# Editing a minibinder against a Sphingomonas SixA phosphatase

The target is a SixA phosphatase family protein from Sphingomonas.

Target sequence: MKRLAVLRHAKSDWGDAQIDDHNRPLNERGWKAARCMGRELKQRGIKFDLVLASTAARVRETLDGLREKYDFGSAPIQFEPLMYTAGEAELLSLVRDLPESVHAPLLVGHNPGLEQLVKNLTRDDGRGLRGRIAHKYPTAAFALVELPAHRWADVESGSGELVELILPKDLD

Starting design: MNFFDYLRRVANRFPSPEDRQEARELLDEYERNQAQGVRASREARSRLRRLIARLLRLPARAR

A model of the two together, with the target as the first chain:
């Protein structure tokens, strides 16, 4: 059983993305959301055995905010430059390249790639948790996808079920 | 927000003209592939990974 978790970074500060996008920090609402997400993950008992994250400051700070309330334990946190620009195809490629020793990875990154990945991996019946992200996968959104594939290399679109979803409005 | 446009602007600060051109061509190709849903080769992914890591170590633009 493969479980893939996807977290979009929390809300970032006001700034000129054309000049210094990579280093844009979280804003105050983003920090609050990150801490509340950490508390929620702890409360739900959700655990990871690897964190694969974009190199952007807002992603690093989202992890820092989570860590104020949530213990990643022995899970390594790996910063992957490709995730800064990754679209869905590149994210799926990174997932398919995961070692078979990894069972519960967390990806922390950006839209539109993360939204496309979650939507393309999961069955869409327009109801339940999947229906809650039909229009938007907002900053700080957390999704947990259960995948039937035996190997990461065999993960296919449409095969997964969205089994946990935590949106920023759930954290208020 | 177009992250490739941001990376092109940062890559223009490479000291070597050849490096600036190589970066632009790689970023253009990768953006087109991503827009078409095309998986990049292992070699192209390795090149992009190295390019992004190099670009992100450059200093922020002066005010």
């Amino acid at each position: 059983m493969k479980r893939l978790a996807v977290l979009r970074h929390a809300k970032s500060d006001w700034g000129d993305a054309q000049i210094d996008d990579h280093n844009r920090p979280l804003n105050e609402r983003g920090w609050k959301a990150a801490r509340c997400m950490g508390r929620e993950l702890k409360q739900r008992g959700i655990k990871f055995d690897l964190v694969l994250a974009s190199t952007a400051a807002r992603v690093r700070e989202t992890l820092d905010g989570l860590r104020e309330k949530y213990d990643f334990g022995s899970a390594p946190i790996q910063f992957e430059p490709l995730m800064y620009t990754a679209g869905e195809a590149e994210l799926l490629s990174l997932v398919r390249d995961l070692p078979e020793s990894v069972h519960a990875p967390l990806l922390v990154g950006h839209n539109p790639g993360l939204e496309q990945l979650v939507k393309n991996l999961t069955r869409d019946d327009g109801r339940g948790l999947r229906g809650r992200i039909a229009h938007k996968y907002p900053t700080a959104a957390f999704a947990l996808v259960e995948l039937p594939a035996h190997r990461w290399a065999d993960v296919e679109s449409g095969s997964g079920e969205l089994v946990e979803l935590i949106l920023p409005k759930d954290l208020d | 927000m177009n992250f490739f446009d941001y990376l092109r602007r940062v890559a223009n600060r490479f000291p070597s003209p050849e490096d600036r051109q190589e970066a632009r061509e790689l970023l253009d190709e990768y953006e087109r592939n991503q827009a078409q849903g095309v998986r990049a080769s292992r070699e192209a992914r390795s090149r992009l990974r190295r390019l992004i890591a190099r670009l992100l170590r450059l200093p922020a633009r002066a005010r």

The starting design is a 63-residue minibinder with three helices, and modelling finds no dependable way to seat it on the target. Every structure and every change in binding described here is computed, not measured. Each step applies one or more edits to the incumbent, the best design so far, and is compared with it.

## 1. L7E, Y30W, R49M and L56I

With L7E, Y30W, R49M and L56I together, predicted affinity is lower. The edits touch all three helices, adding an acid to helix 1, enlarging a ring in helix 2, and removing a charge and reshaping a leucine in helix 3. The binder's placement is uncertain before and after, so no contact accounts for the loss. The starting design remains the incumbent.

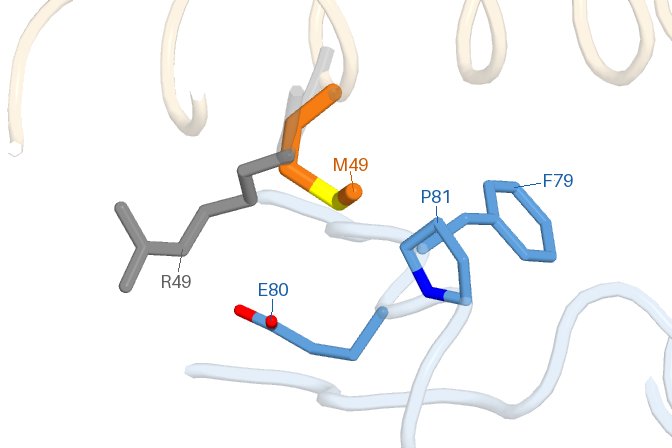
R49M near target F79, E80 and P81, with the old binder laid onto the new pose, the old side chain in gray, the new one in orange and target residues in blue. Throughout, dashed lines are the polar contacts of just the one model drawn; only those that persist from model to model count as bonds in the text.

## 2. L7Q, R9V, A53R and R61Q

The combination of L7Q, R9V, A53R and R61Q scores below the incumbent. Helix 1 trades a leucine for an amide and an arginine for a β-branched valine, while helix 3 gains one arginine and loses another. The binder still has no settled position, and the four effects cannot be separated. None of the edits is kept.

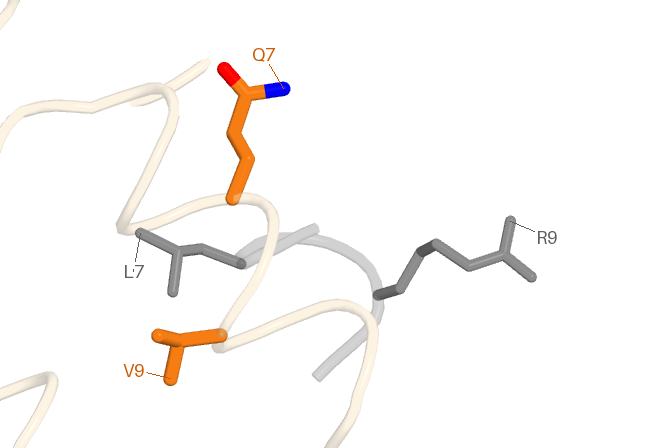
R9V and L7Q, with the old binder laid onto the new pose and no target residue close enough to draw.

## 3. L7V and A40L

L7V with A40L is predicted to bind more weakly. The first shortens a side chain in helix 1, and the second puts a larger hydrophobic group in the loop before helix 3. There is no reliable interface to inspect, and the pair is dropped. All three replacements of binder L7 have accompanied a loss, though always alongside other edits.

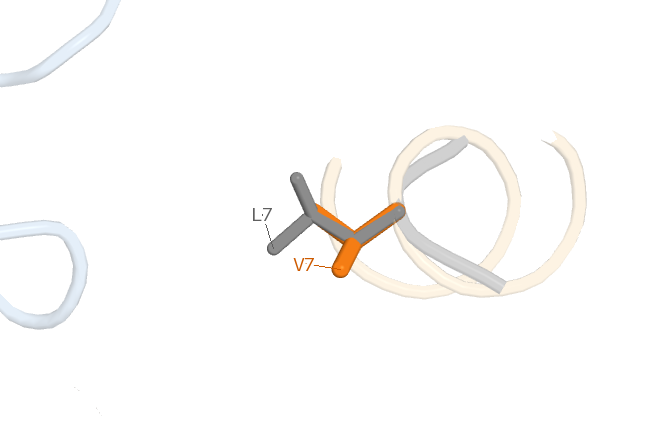
L7V, with the old binder laid onto the new pose and no target residue within drawing range.

## 4. F4Y

On its own, F4Y is predicted to be damaging. It adds only a hydroxyl to a ring in helix 1. Such a group is costly to bury without a partner, but the docking is too uncertain to say whether that happens here. The binder keeps F4.

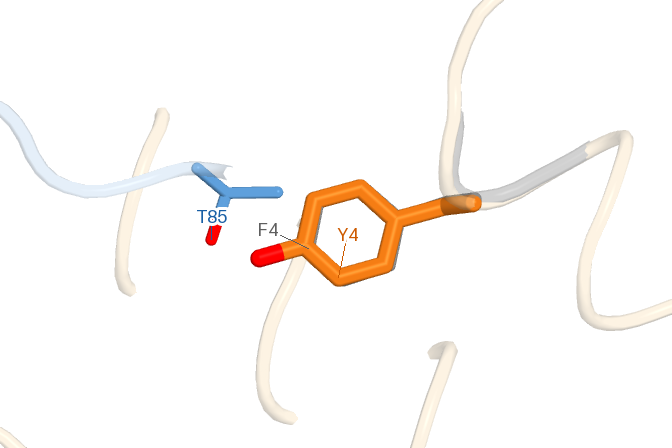
F4Y beside target T85, with the old binder laid onto the new pose.

## 5. Y30W and R45H

Predicted affinity is lower with Y30W and R45H. Helix 2 receives the larger indole ring, and helix 3 exchanges a long, positive side chain for a short, mostly neutral one. Neither residue can be assigned a target partner, so the cause stays open. The incumbent is unchanged.

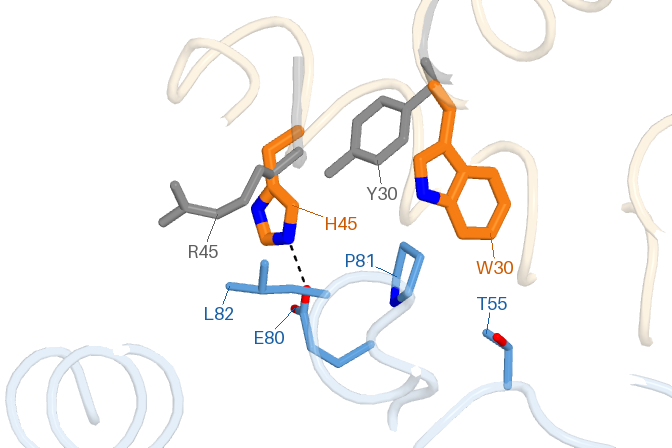
R45H and Y30W with target T55, E80, P81 and L82, the old binder laid onto the new pose.

## 6. Y6W

The single edit Y6W scores below the incumbent. Tryptophan keeps this helix 1 position aromatic, but widens the ring and gives up the hydroxyl. Either could matter, and with the binder still unplaced, contacts cannot decide between them. Y6 stays.

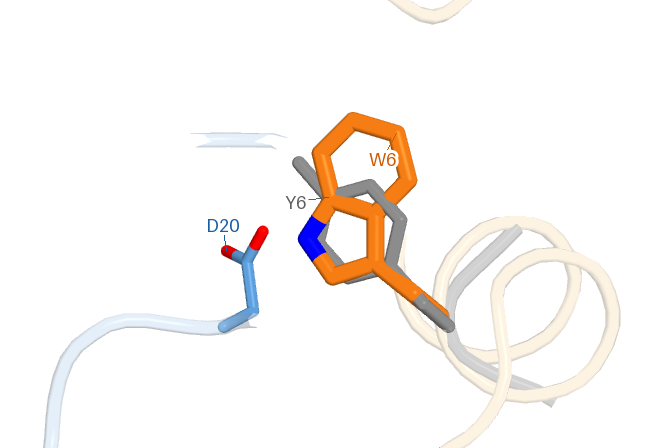
Y6W beside target D20, with the old binder laid onto the new pose.

## 7. R45Y and L48F

The design carrying R45Y and L48F is predicted to bind more weakly. Two aromatic rings now lie about a turn apart on helix 3, and a positive charge is gone. The added hydrophobic surface does not produce a well-defined complex, and both edits are discarded.

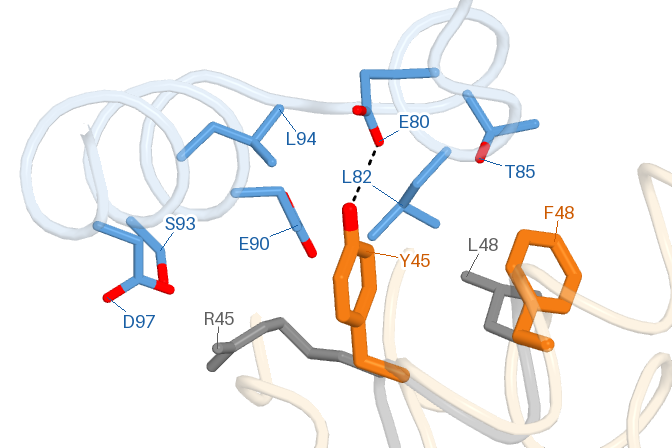
R45Y and L48F with target E80, L82, T85, E90, S93, L94 and D97.

## 8. F3Q

With F3Q, predicted affinity is far higher. The binder now takes up a defined position, in which Q3, in helix 1, lies against target Y84 and forms a hydrogen bond to its backbone.

A likely reason is that this spot needs a polar partner. A glutamine amide can satisfy an exposed backbone group while its methylenes rest on the tyrosine, whereas a phenyl ring offers no comparable hydrogen bond. Because the edit comes alone, the gain belongs to it. The F3Q design becomes the incumbent.

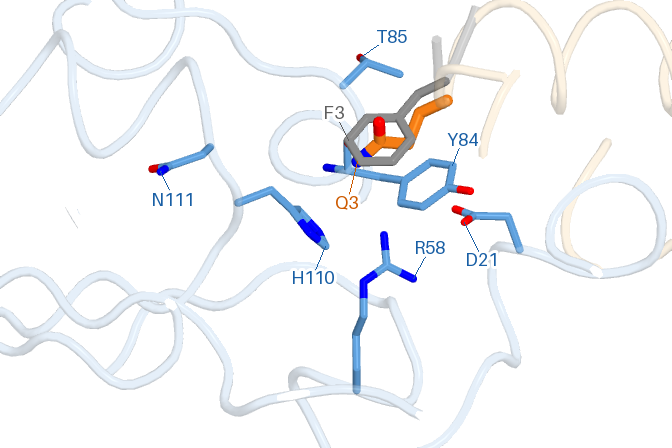
F3Q among target D21, R58, Y84, T85, H110 and N111.

## 9. R9L

R9L is predicted to be tolerated, scoring about level with the incumbent. Binder R9, in helix 1, makes a hydrogen bond to the backbone of target Q18, while L9 has no lasting contact. Elsewhere, binder L56 comes to rest on target Y84, and binder L58 on target T55 and P81. The new packing may offset the lost bond, or the bond may be worth little. R9 is retained.

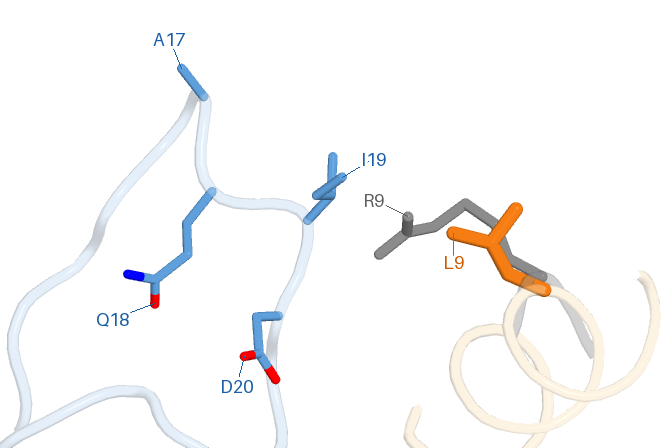
R9L beside target A17, Q18, I19 and D20.

## 10. S46A, R47A and P59A

Together, S46A, R47A and P59A are predicted to be advantageous. All three sit in helix 3, and none holds a steady contact with the target before or after. The interface changes nearby instead, as binder R45 settles against target S93 and binder R49 against target E80.

Alanine favors helix more than serine and much more than proline, so a steadier helix 3 may present those arginines better. That is an inference about the group, with no single edit isolated. All three pass into the incumbent.

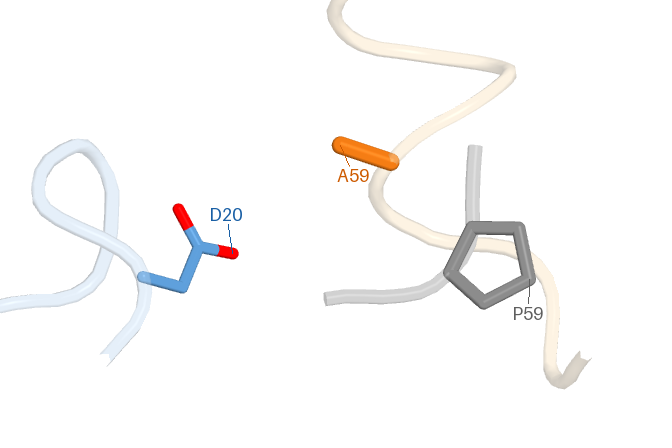
P59A with target D20.

## 11. R24L and V38I

The pair R24L and V38I scores above the incumbent. Position 24 is in helix 2 and position 38 is in the following loop, and neither engages the target in either design. Contacts do not explain the gain. Better packing within the binder is one possibility, and removal of a positive charge is another. Both edits are carried forward.

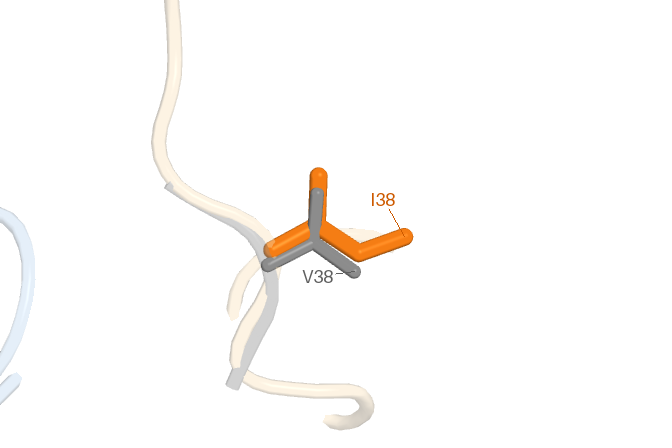
V38I, with no target residue near enough to draw.

## 12. A23S, R39A, A40P and A53E

With A23S, R39A, A40P and A53E, the binder is predicted to bind more tightly. In the loop before helix 3, binder R39 lies close to target R96, placing like charges together. A39 removes that pairing and only grazes target A89 and S93. Next door, P40 rests against target E90, where A40 has no steady contact.

In helix 3, E53 turns the alanine's faint touch on target P81 into real packing, presumably through its methylenes. S23, in helix 2, stays out of the interface. Binder Q34 also gains a hydrogen bond to target E90, while binder R49 loses its packing against target E80.

Relief of repulsion, a stiffer loop and extra packing could each contribute. The four edits enter the incumbent as a set.

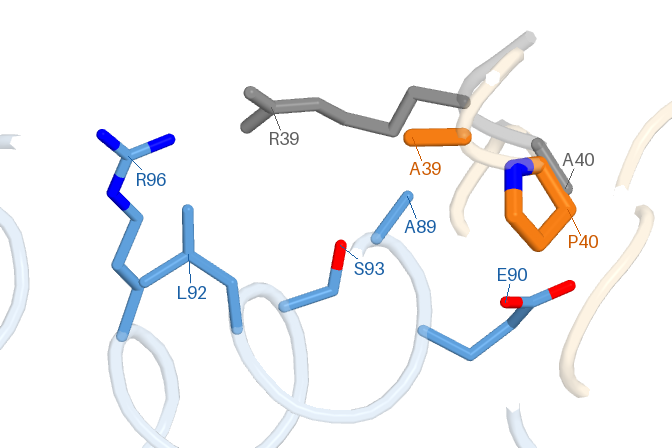
R39A and A40P with target A89, E90, L92, S93 and R96.

## 13. R42H, R45D and I52F

The helix 3 edits R42H, R45D and I52F are predicted to be damaging. In the incumbent, binder R42 and R45 both form salt bridges with target D97. R45 also lies along target L82 and S93, and I52 sits against target P81. After the edits, none of the three positions holds a contact, and the binder adopts a different pose.

Histidine is a short, mostly uncharged substitute for arginine, aspartate would repel D97, and phenylalanine may fit poorly against P81. The blame cannot be divided among them, and the incumbent stands.

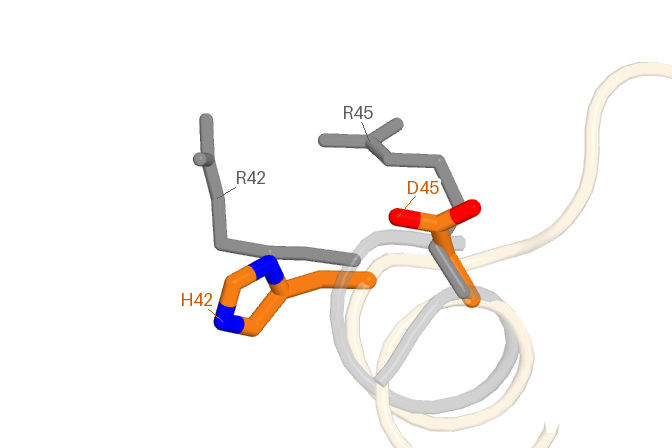
R45D and R42H, with the old binder laid onto the new pose and no target residue close enough to draw.

## 14. P17G

P17G leaves predicted affinity essentially unchanged. This helix 2 position has no steady target contact as either proline or glycine. Swapping the most constrained backbone for the most flexible appears to matter little here, and the incumbent keeps P17.

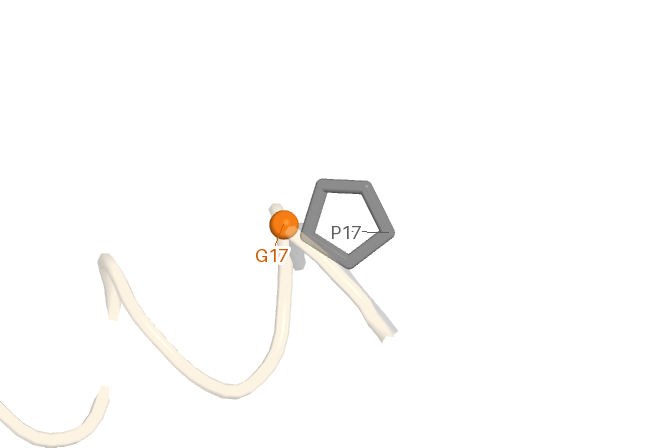
P17G, with no target residue within drawing range.

## 15. N2P and R32G

N2P combined with R32G scores below the incumbent. Neither position engages the target, yet two hydrogen bonds disappear: binder Q3 to the backbone of target Y84, and binder Q34 to target E90.

Each edit is close in sequence to one of those glutamines. Proline just before helix 1 may alter how that helix begins, and glycine may loosen helix 2. Residues outside the interface can plausibly matter by positioning those within it. Neither edit is adopted.

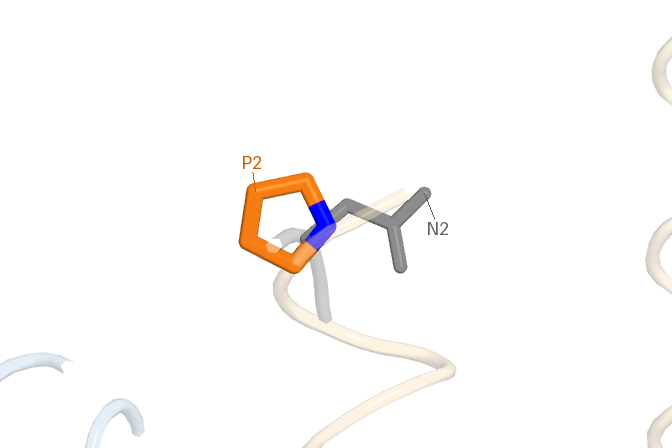
N2P, with no target residue near enough to draw.

## 16. Y6F, R42K, E53D and L56A

Predicted affinity is much lower with Y6F, R42K, E53D and L56A. Binder Y6 makes a hydrogen bond to target D20 and nestles among target D20, D21, H22 and Y84. F6, lacking the hydroxyl, keeps only the contact with D21.

In helix 3, K42 fails to maintain the salt bridge to target D97 despite its positive charge, and the shorter D53 hardly reaches target P81. A56 still touches target H22, as L56 does, and adds a backbone hydrogen bond to target N23.

Target E90 changes partners, losing binder Q34 and P40 and gaining a hydrogen bond and packing from binder Y30. Binder Q34 bonds to the backbone of target G87 instead, and binder R45 leaves target S93. The new contacts evidently do not compensate. Several modest trims together carry a large predicted cost, and the set is rejected.

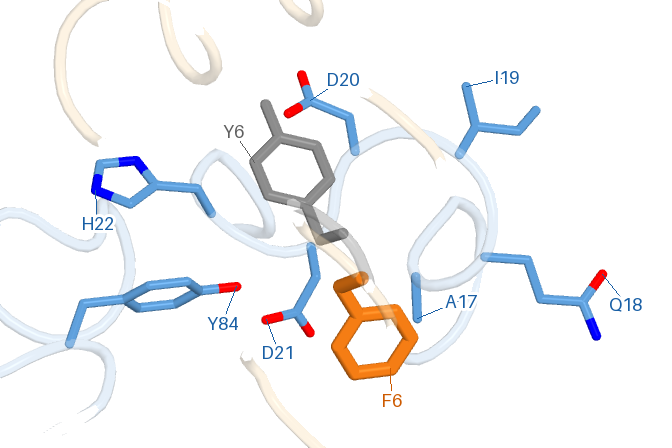
Y6F with target A17, Q18, I19, D20, D21, H22 and Y84.

## 17. R42E

R42E alone is predicted to bind far more weakly. The salt bridge to target D97 is gone, and E42 finds no other partner. The pose shifts, and three more hydrogen bonds break: binder Q3 to the backbone of target Y84, binder Y6 to target D20, and binder Q34 to target E90.

Setting one carboxylate opposite another probably pushes helix 3 out of place and takes the rest of the binder with it. Histidine, lysine and glutamate have all lost the D97 contact, which suggests that arginine's reach and guanidinium group matter as well as its charge. R42 stays.

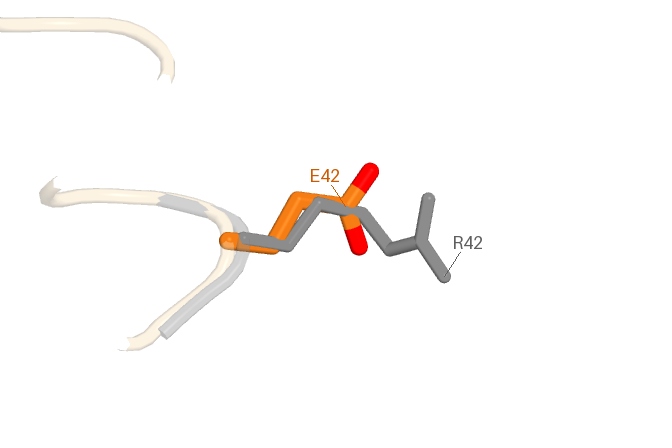
R42E, with the old binder laid onto the new pose and no target residue close enough to draw.

## The best design

The best design is the incumbent from step 12. It carries F3Q, A23S, R24L, V38I, R39A, A40P, S46A, R47A, A53E and P59A. Its predicted affinity is far higher than that of the starting design, and its interface is modelled with confidence.

Final design: MNQFDYLRRVANRFPSPEDRQESLELLDEYERNQAQGIAPSREARAALRRLIERLLRLAARAR

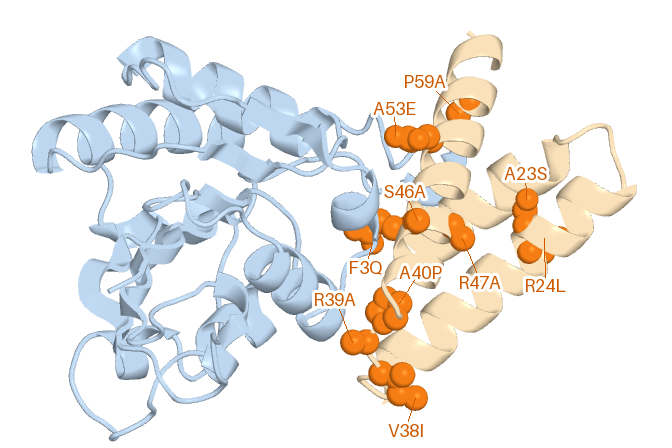
The whole final complex, with the target in pale blue, the binder in pale orange and side chains that differ from the start as orange spheres.

## What this target wants from a binder

At the target's loop from D20 to H22 and the neighboring Y84, the predictions favor side chains that both pack and form hydrogen bonds. Binder Q3 bonds to the Y84 backbone and comes from the one edit that gives a large predicted gain by itself. Binder Y6 supplies a ring and a hydroxyl for D20. Around them, binder F4 covers target T85 and binder L7 covers Y84, while binder M1 and R9 lean on target Q18, although R9 appears replaceable.

At target D97, the predictions favor arginines at binder positions 42 and 45, with the firmest evidence at 42. Further along helix 3, they favor side chains with enough aliphatic length to cover target P81 and L82, supplied by binder R45, L48, R49, I52 and E53. In the final model, binder R49 also forms a salt bridge with target E80, and binder L56 meets target H22.

Between these regions, binder Q34 offers an amide to target E90 and the T85 backbone, and binder P40 lies against E90. A small neutral residue at binder position 39 avoids repulsion from target R96.

The predictions disfavor phenylalanine at binder position 3, an acid facing target D97, and the trimming of several contact residues at once. They also suggest care with proline or glycine near the hydrogen-bonding glutamines, even at positions that never touch the target.